The target is a bacterial orotate phosphoribosyltransferase.

Target sequence: MELIPSQEEILKLLRQTGALREGNFAYPNGLHSDQFLQIPLAFRYFQHAKMLSVALSRKVRANPEIRANIDKLSIFTPAVGGLPVAFGVCEALRAYEVYWAERQNADEPLQLRQFFDIDPGEKVLLVDDILRTGAKLLELKKMVEDAGAEVVGIAVIVAQPAPDCPDFSPIPIYSLATLDPLYMFDASKHSLKYPDQPVEIIRA

Starting binder sequence: GVTREELFELWRRFWAMYENVGADIEELNEAFSELVRAMREYREQNGISLEEAIAILAADEDYDIYDVEVIFFDDEDFEEAAQ

Predicted structure:
Amino acid sequence: MELIPSQEEILKLLRQTGALREGNFAYPNGLHSDQFLQIPLAFRYFQHAKMLSVALSRKVRANPEIRANIDKLSIFTPAVGGLPVAFGVCEALRAYEVYWAERQNADEPLQLRQFFDIDPGEKVLLVDDILRTGAKLLELKKMVEDAGAEVVGIAVIVAQPAPDCPDFSPIPIYSLATLDPLYMFDASKHSLKYPDQPVEIIRA
Amino acid sequence: GVTREELFELWRRFWAMYENVGADIEELNEAFSELVRAMREYREQNGISLEEAIAILAADEDYDIYDVEVIFFDDEDFEEAAQ
């Protein structure tokens, strides 16, 4: 009987659904990696989305401050990847609301979707599908704090922090699995890990 | 059988692990399984519902009863184990 699945079980599910892949991947920045991760490939299956959302919510609900404020807890996420996770976690927590920030291009700042407001004194859980650079979460954290609200936690399905990921302390970070930083390399200088397999081109 | 004191000790042990961010998930799941089995036995011995047993536990701790219920009722795996 499990309250929260083990990391091994989470990673197995991500591989079985194709969300976590090993192979030869060419990324838009011109670099390659032997790994690809896309959480929506798991979340497209409702039973998996429900199980993952419940598991993450159980980790978050362990926090006494969050638990004491759950009925007024706002969940804030960067679109698009974080949206399924935010709604799944909101339902499992029985939290108050979801709102999000969006942008047209990755080089633009995130902005609240029109007519969303962050009220002073709100307690906010930041949610995304994957934590890597932390840049999106840092933008959201600034929006929350500029509005006079408070970030009480960060929740992601997978944490894969880059070496330069900001330190969010004292804000707790909740995840179902943690991966080593994504290894990116120049294919002109390094051999592909799977030389007999094709290179998959990752679109922006 | 399972006494009220034994059930409360299992509950306190589980909750202490659950609130500890660094707790080993495998140990937490073992503590949860032990608590669920003891809860089932306690309920059967005393002829009370899961809701009544949860209310006893919540009354001895400063927790909202809905926080307790979410642990035991929001997962299909728990519902199977409670049958």
């Amino acid at each position: 009987m499990e309250l929260i699945p083990s990391q091994e079980e989470i990673l197995k599910l991500l591989r079985q659904t194709g969300a976590l892949r090993e192979g030869n991947f060419a990324y838009p920045n011109g670099l390659h990696s032997d790994q690809f991760l896309q959480i929506p490939l798991a979340f497209r299956y409702f039973q998996h989305a429900k199980m993952l959302s419940v598991a993450l919510s159980r980790k978050v609900r362990a926090n006494p401050e969050i638990r004491a404020n759950i009925d007024k807890l706002s969940i804030f996420t960067p679109a698009v990847g974080g949206l399924p996770v935010a709604f799944g976690v909101c339902e499992a927590l029985r939290a108050y609301e979801v709102y999000w920030a969006e942008r047209q291009n990755a080089d633009e700042p995130l902005q609240l979707r029109q007519f969303f407001d962050i009220d002073p004194g709100e307690k906010v859980l930041l949610v995304d599908d994957i934590l890597r650079t932390g840049a999106k979460l840092l933008e959201l954290k600034k929006m929350v704090e500029d509005a006079g609200a408070e970030v009480v936690g960060i929740a992601v399905i997978v944490a894969q922090p880059a070496p330069d990921c900001p330190d969010f302390s004292p804000i707790p970070i909740y995840s179902l699995a943690t991966l080593d930083p994504l290894y990116m390399f120049d294919a002109s200088k390094h051999s592909l890990k799977y030389p007999d397999q094709p290179v998959e081109i990752i679109r922006a | 059988g399972v006494t009220r004191e034994e059930l409360f000790e299992l509950w306190r042990r589980f909750w202490a692990m659950y609130e500890n961010v660094g707790a080993d998930i495998e140990e937490l799941n073992e503590a949860f399984s032990e608590l669920v089995r003891a809860m089932r036995e306690y309920r059967e011995q005393n002829g009370i519902s899961l809701e009544e047993a949860i209310a006893i536990l919540a009354a001895d701790e400063d927790y909202d009863i809905y926080d307790v219920e979410v642990i035991f009722f929001d997962d299909e795996d728990f519902e199977e184990a409670a049958q």

Every structure and outcome here is computed, and none comes from a binding measurement.

The first step changes Val70 to Tyr and Phe78 to Tyr in the binder's fourth helix. Val70 rests against the target's Arg61, while Phe78 only grazes its Met1. The pair is predicted to strengthen binding, and this design becomes the reference. Tyr70 hydrogen-bonds to the target's Ser57 and lies against Arg58 and Arg61, while Tyr78 makes no lasting contact and binder Glu76 loses its salt bridge to Lys50. A ring suits the long arginine side chains, so Tyr70 is the likelier contributor, though neither change is tested alone.

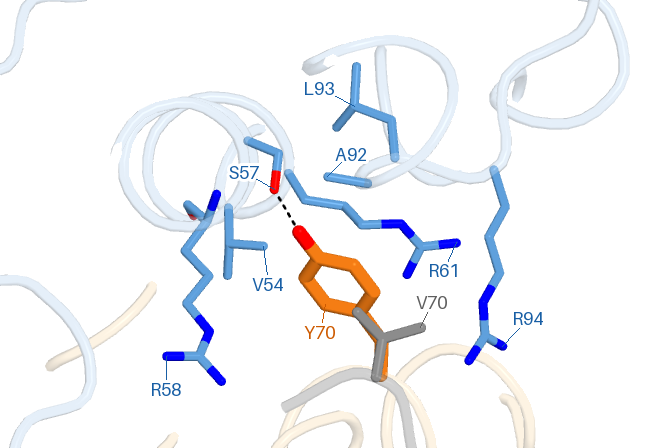
Val70 to Tyr near the target's Ser57, Arg58 and Arg61, with the old side chain gray, the new one orange and target residues blue. The close-ups each come from a single predicted structure, whose polar contacts are dashed; the text goes by what most predictions agree on, which may be fewer bonds.

The next step changes Tyr18 to Ser in the first helix, with Ile25 to Leu and Phe32 to Tyr in the second. Tyr18 touches the target's Leu3, Arg61 and Ala62 and hydrogen-bonds to the backbone of Arg58 and Ala62. Ile25 meets target Ile4, and Phe32 covers Met1, Glu2 and Leu3. Predicted binding is far looser than the reference's. No reliable pose emerges, but serine's inability to span the space Tyr18 fills is a plausible cause.

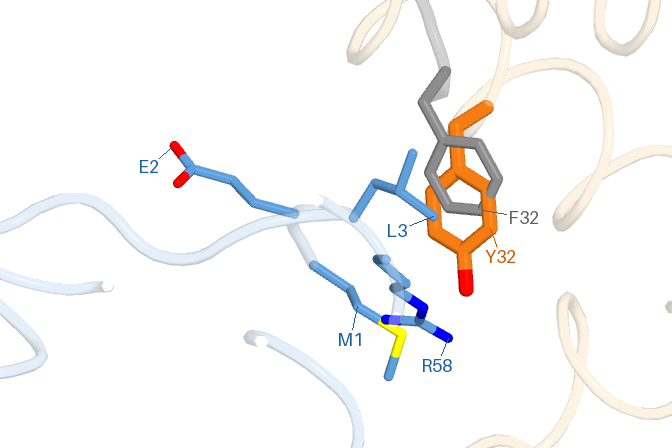
Phe32 to Tyr beside the target's Met1, Glu2 and Leu3.

Asn29 to His is then paired with Ile71 to Asp. Asn29 touches the target's Glu2 and hydrogen-bonds to the backbone of Leu3 and Ile4, while Ile71 brushes Leu3 and Arg58. The prediction is a large regression, with the binder's placement uncertain. Histidine may not reproduce the amide's hydrogen bonds, and aspartate may put a charge too near the target's leucine.

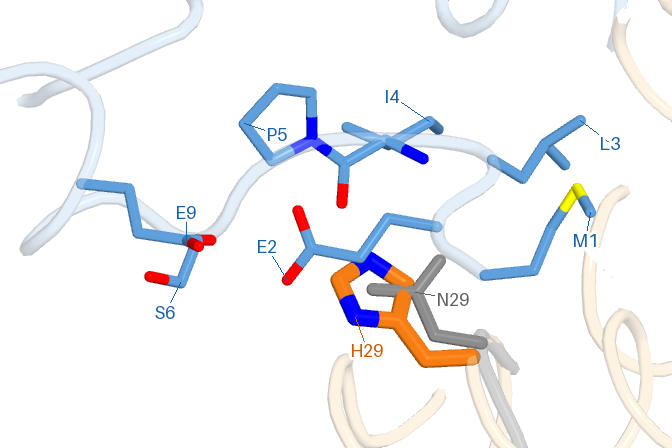
Asn29 to His near target Glu2, Leu3 and Ile4, with the variant laid onto the earlier design's pose.

Next comes Tyr66 to Glu, in the fourth helix, where the tyrosine only skims the target's Arg61. The computed outcome is positive for binding, and this becomes the reference. Glu66 forms a salt bridge with Arg61, and binder Tyr70 gains a hydrogen bond to the backbone of Ala92. An acid probably suits this arginine-rich surface better than a loosely engaged ring.

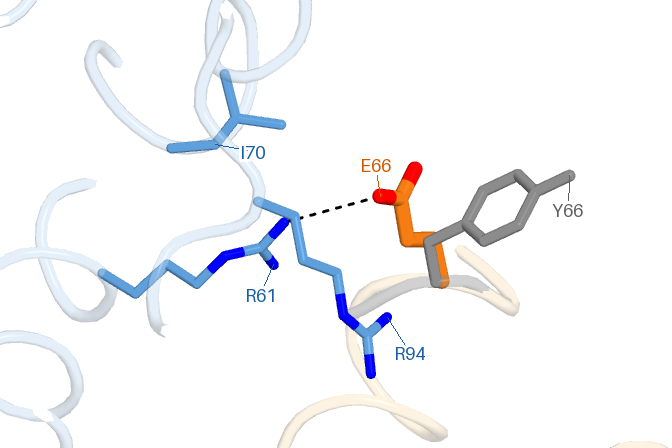
Tyr66 to Glu near the target's Arg61, Ile70 and Arg94.

The following step combines Phe14 to Gln, Asn29 to Asp and Ala81 to Gln. Phe14, in the first helix, sits against the target's Leu3, Asn29 holds the backbone of Leu3 and Ile4, and Ala81 has no regular partner. Together they are predicted to weaken binding greatly, and the model finds no dependable pose. Glutamine offers leucine less hydrophobic surface, and aspartate cannot donate a hydrogen bond as asparagine does, so either could be responsible.

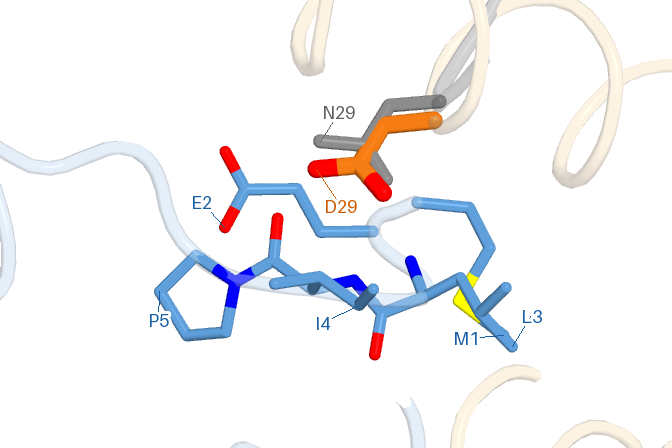
Asn29 to Asp near target Glu2, Leu3 and Ile4, with the variant laid onto the earlier design's pose.

Phe14 to Ser is tried with Glu80 to Lys. Phe14 contacts the target's Leu3, whereas Glu80 stays clear of the target. The binder is expected to be much looser than the reference. Neither new residue holds a contact, and the salt bridges from binder Glu66 to Arg61 and Glu69 to Arg94 disappear, although Tyr70 gains contact with Ala92 and Leu93. Both polar replacements of Phe14 fare badly, suggesting that Leu3 needs hydrophobic cover, though each comes with other changes.

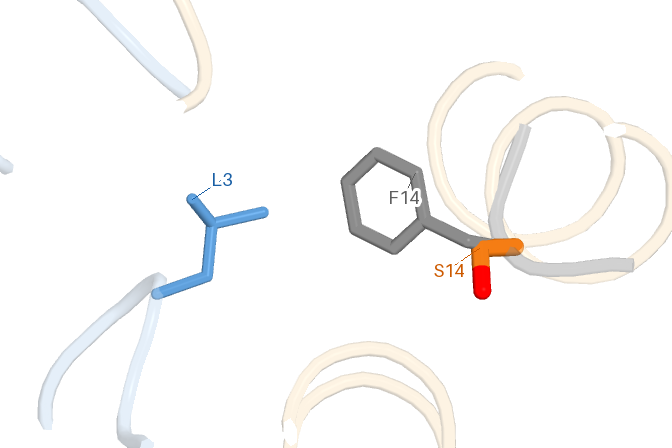
Phe14 to Ser beside the target's Leu3.

Another step makes Tyr18 to Phe and Ile25 to Ala. Tyr18 supplies both ring contacts and hydrogen bonds to the target's backbone, and Ile25 leans on target Ile4. The model gives a large regression from the reference. Phe18 still meets Leu3, Arg61 and Ala62 but loses the hydrogen bonds, and Ala25 hardly reaches Ile4. The binder also loses the links from Phe32 to Glu2, Glu66 to Arg61 and Tyr70 to Ala92. The missing hydroxyl, the smaller side chain at 25, or both may loosen the fit.

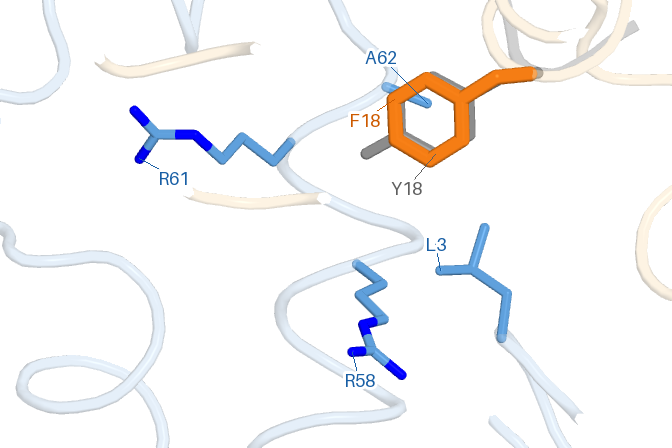
Tyr18 to Phe among the target's Leu3, Arg58, Arg61 and Ala62.

Phe32 to Tyr is now made alone, at the ring covering the target's Met1, Glu2 and Leu3. The computed outcome is essentially flat. Tyr32 keeps those contacts, though binder Ile25 slips off Ile4. The ring appears to matter more than the hydroxyl, and the earlier loss involving this change more likely comes from position 18 or 25. The reference keeps Phe32.

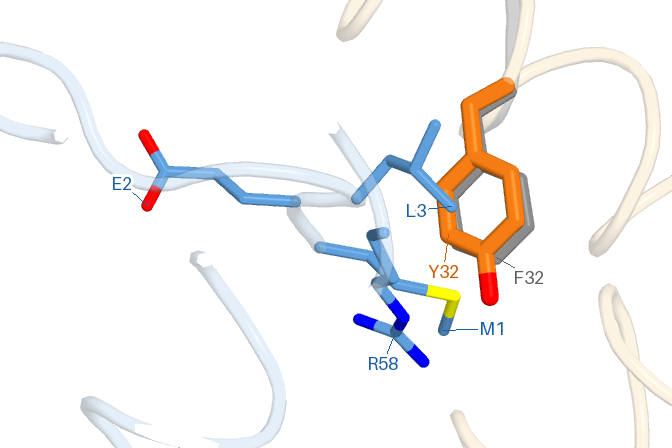
Phe32 to Tyr with the target's Met1, Glu2, Leu3 and Arg58.

Tyr18 to Leu is combined with Phe32 to Met. Both original rings touch the target's Leu3, and Tyr18 also bonds to the backbone of Arg58 and Ala62. These changes are predicted to weaken binding sharply, leaving no trustworthy pose. Hydrophobic character alone seems insufficient here, perhaps because flat rings fit better or because leucine, like serine and phenylalanine, cannot place a hydroxyl where Tyr18 does.

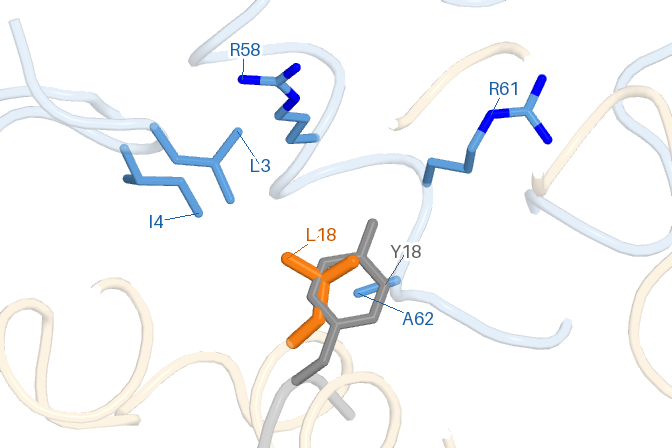
Tyr18 to Leu among the target's Leu3, Arg58, Arg61 and Ala62.

The next step is Ser33 to Gly with Asp77 to Glu. Ser33, in the second helix, hydrogen-bonds to the backbone of the target's Met1, and Asp77, in the fourth, touches that same residue. Predicted binding is about on par with the reference, which is retained. Gly33 only grazes Met1 and Glu77 has no persistent contact, so both original interactions appear dispensable.

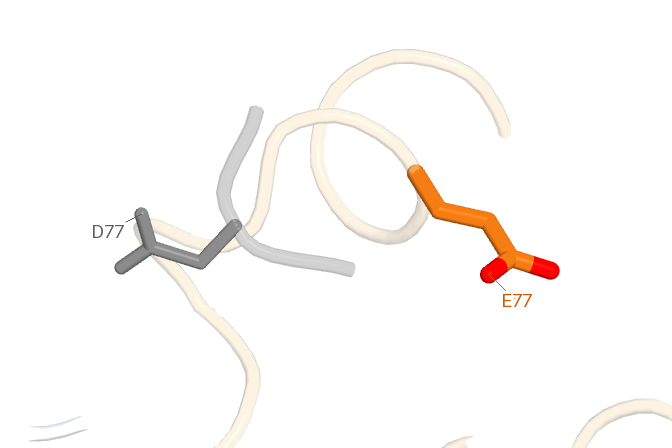
Asp77 to Glu, with the old binder laid onto the new pose and no target residue close enough to draw.

Asp74 to Gly alters a fourth-helix residue with no stable target partner. The prediction shows no real change from the reference, and Asp74 stays. Gly74 lightly brushes the target's Ala92 and Arg94, and there is presumably little to lose by removing an unengaged side chain.

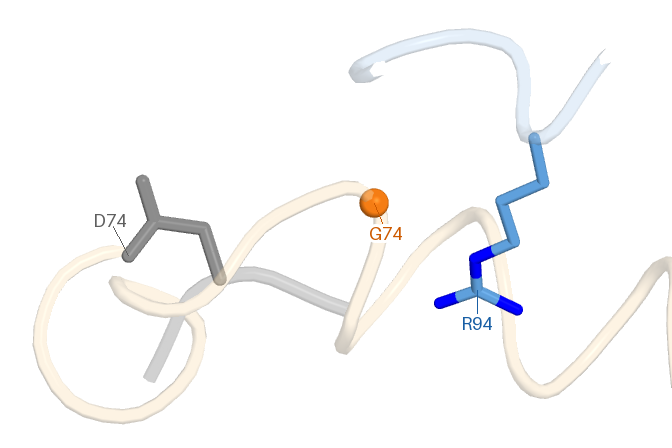
Asp74 to Gly near target Arg94, with the old binder laid onto the new pose.

Trp15 to Phe, Glu19 to Met and Tyr78 to Glu are made together. In the first helix, Trp15 lies against the target's Arg67 and Glu19 forms a salt bridge with it, while Tyr78 has no consistent contact. The computed outcome is strongly negative for binding. Phe15 scarcely reaches Arg67, Met19 touches it without pairing its charge, and Glu78 skims Met1. Binder Glu66 loses its bridge to Arg61, and Tyr70 moves its hydrogen bond from the backbone of Ala92 to that of Arg58. A weaker hold on Arg67 is a likely explanation.

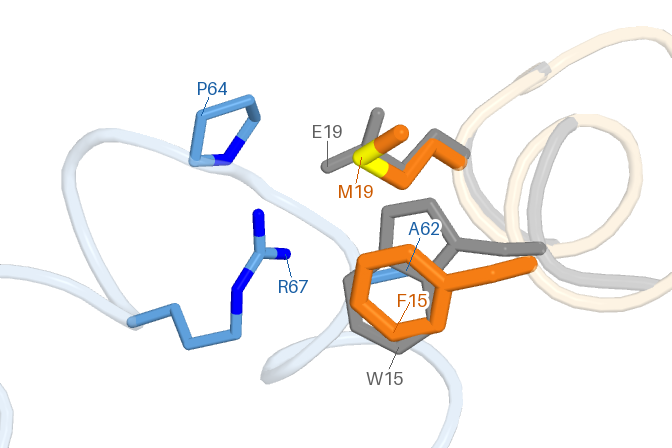
Glu19 to Met and Trp15 to Phe near the target's Ala62, Pro64 and Arg67.

Phe32 to Tyr returns alongside Asp75 to Val and Ala82 to Leu. Phe32 covers the target's Met1, Glu2 and Leu3, while the other two, in the fourth helix, make no lasting contact. The combination is predicted to strengthen binding and becomes the reference. Tyr32 keeps the ring's contacts, Val75 meets Met1, and Leu82 remains unengaged. Binder Phe73 now rests on Val54 and Arg58, and the backbone of Ile71 hydrogen-bonds to Arg58. Since Tyr32 alone is neutral, a hydrophobic partner for Met1 and a resettled fourth helix may explain the gain, though Val75 is not isolated.

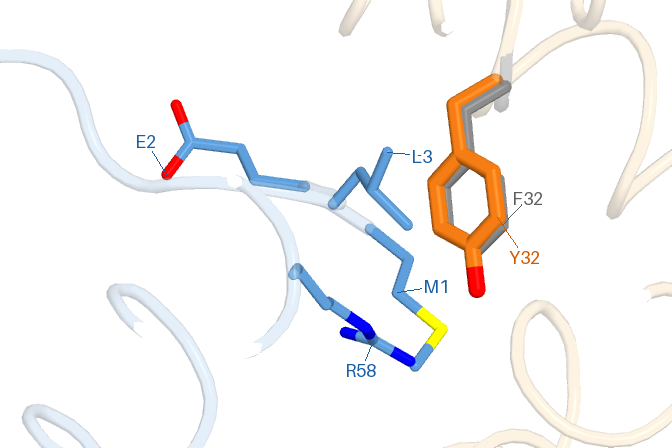
Phe32 to Tyr next to the target's Met1, Glu2, Leu3 and Arg58.

Ser33 to Glu is paired with Asp74 to Gly. Ser33 bonds to the backbone of the target's Met1, and in this reference Asp74 touches Met1 and forms a salt bridge with Arg58. The binder is expected to be looser than the reference. Glu33 contacts Met1 without the hydrogen bond, and Gly74 hardly reaches it. Binder Phe73 leaves its seat on Val54 and Arg58 and takes over Ile71's backbone bond to Arg58, while Tyr70 bonds to Ser57 and Tyr78 to the Met1 backbone. Gly74, harmless earlier, now removes a salt bridge, though Glu33 may share the cost.

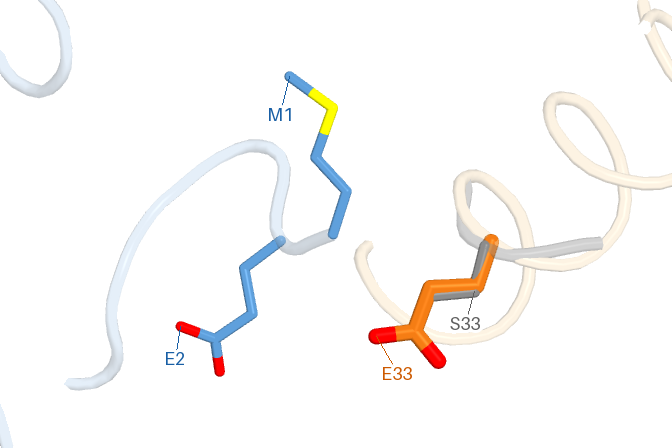
Ser33 to Glu beside the target's Met1 and Glu2.

Leu57 to Ile changes a third-helix residue that sits away from the target. The model shows essentially no change from the reference, so Leu57 stays. Ile57 is likewise out of contact. Binder Glu66 loses its bridge to Arg61, which the local contacts do not explain, and the flat result suggests that this bridge is not essential by itself.

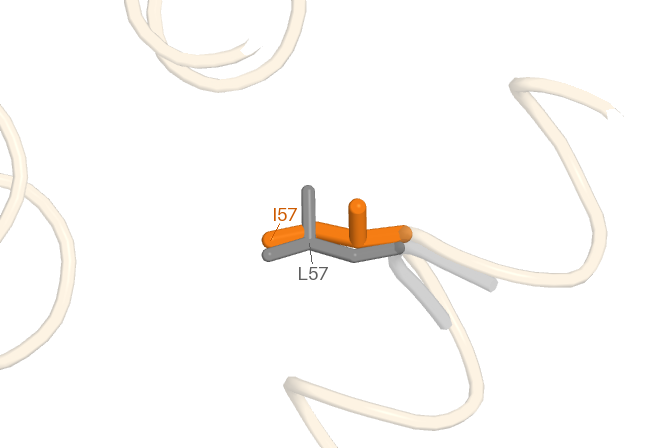
Leu57 to Ile, with no target residue close enough to draw.

Ser33 to Glu is then combined with Phe73 to Glu. Ser33 holds the backbone of the target's Met1, and Phe73 lies on its Val54 and Arg58. The computed outcome is negative for binding. Glu33 only skims Met1, and Glu73 forms a salt bridge with Arg94, but the binder's links from Glu66 to Arg61, Glu69 to Arg94 and Tyr70 to Ala92 vanish. The new bridge apparently does not repay these losses and that of the ring, although Glu33 is again a possible contributor.

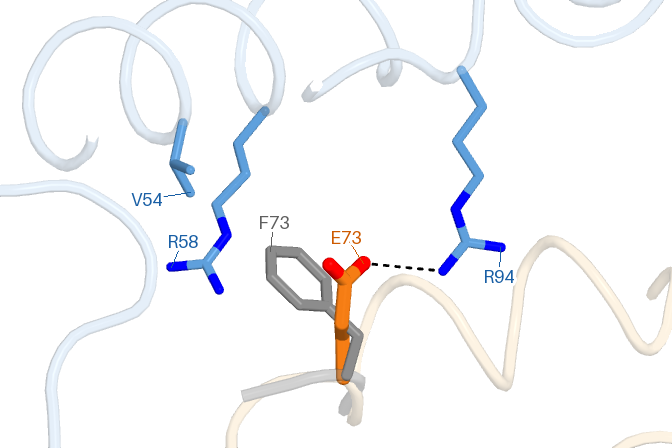
Phe73 to Glu near the target's Val54, Arg58 and Arg94.

The best design overall carries Val70 to Tyr, Phe78 to Tyr, Tyr66 to Glu, Phe32 to Tyr, Asp75 to Val and Ala82 to Leu. It is predicted to bind far better than the start, with a confidently modelled interface.

Final binder sequence: GVTREELFELWRRFWAMYENVGADIEELNEAYSELVRAMREYREQNGISLEEAIAILAADEDYDIEDVEYIFFDVEDYEEALQ

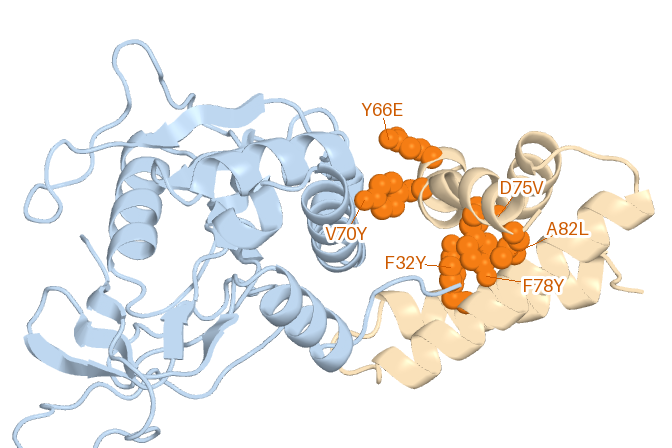
The final complex, with the target pale blue, the binder pale orange and side chains that differ from the start as orange spheres.

The predictions favor a binder that encloses the target's N-terminal loop, Met1 to Ile4, in hydrophobic side chains: Phe14, Ile25, Leu28, Phe or Tyr at 32, Val36 and Val75. They favor keeping Asn29 to hydrogen-bond to that loop's backbone, and Tyr18 to connect Leu3 with the target helix bearing Arg58 and Ala62. On the target's arginines they favor rings together with acids: binder Trp15, Glu19 and Asp67 at Arg67, Tyr70, Glu66 and Asp67 at Arg61, Phe73 and Asp74 at Arg58, and Glu69 at Arg94.

They disfavor polar residues at binder position 14, replacing Tyr18 or Asn29, shrinking Ile25 or Trp15, removing the charge at 19, and glutamate at 33 or 73, although all these lessons come from combined changes. Positions 57 and 77 appear tolerant, as does glycine at 33, while position 74 seems free to vary only as long as it has no target partner.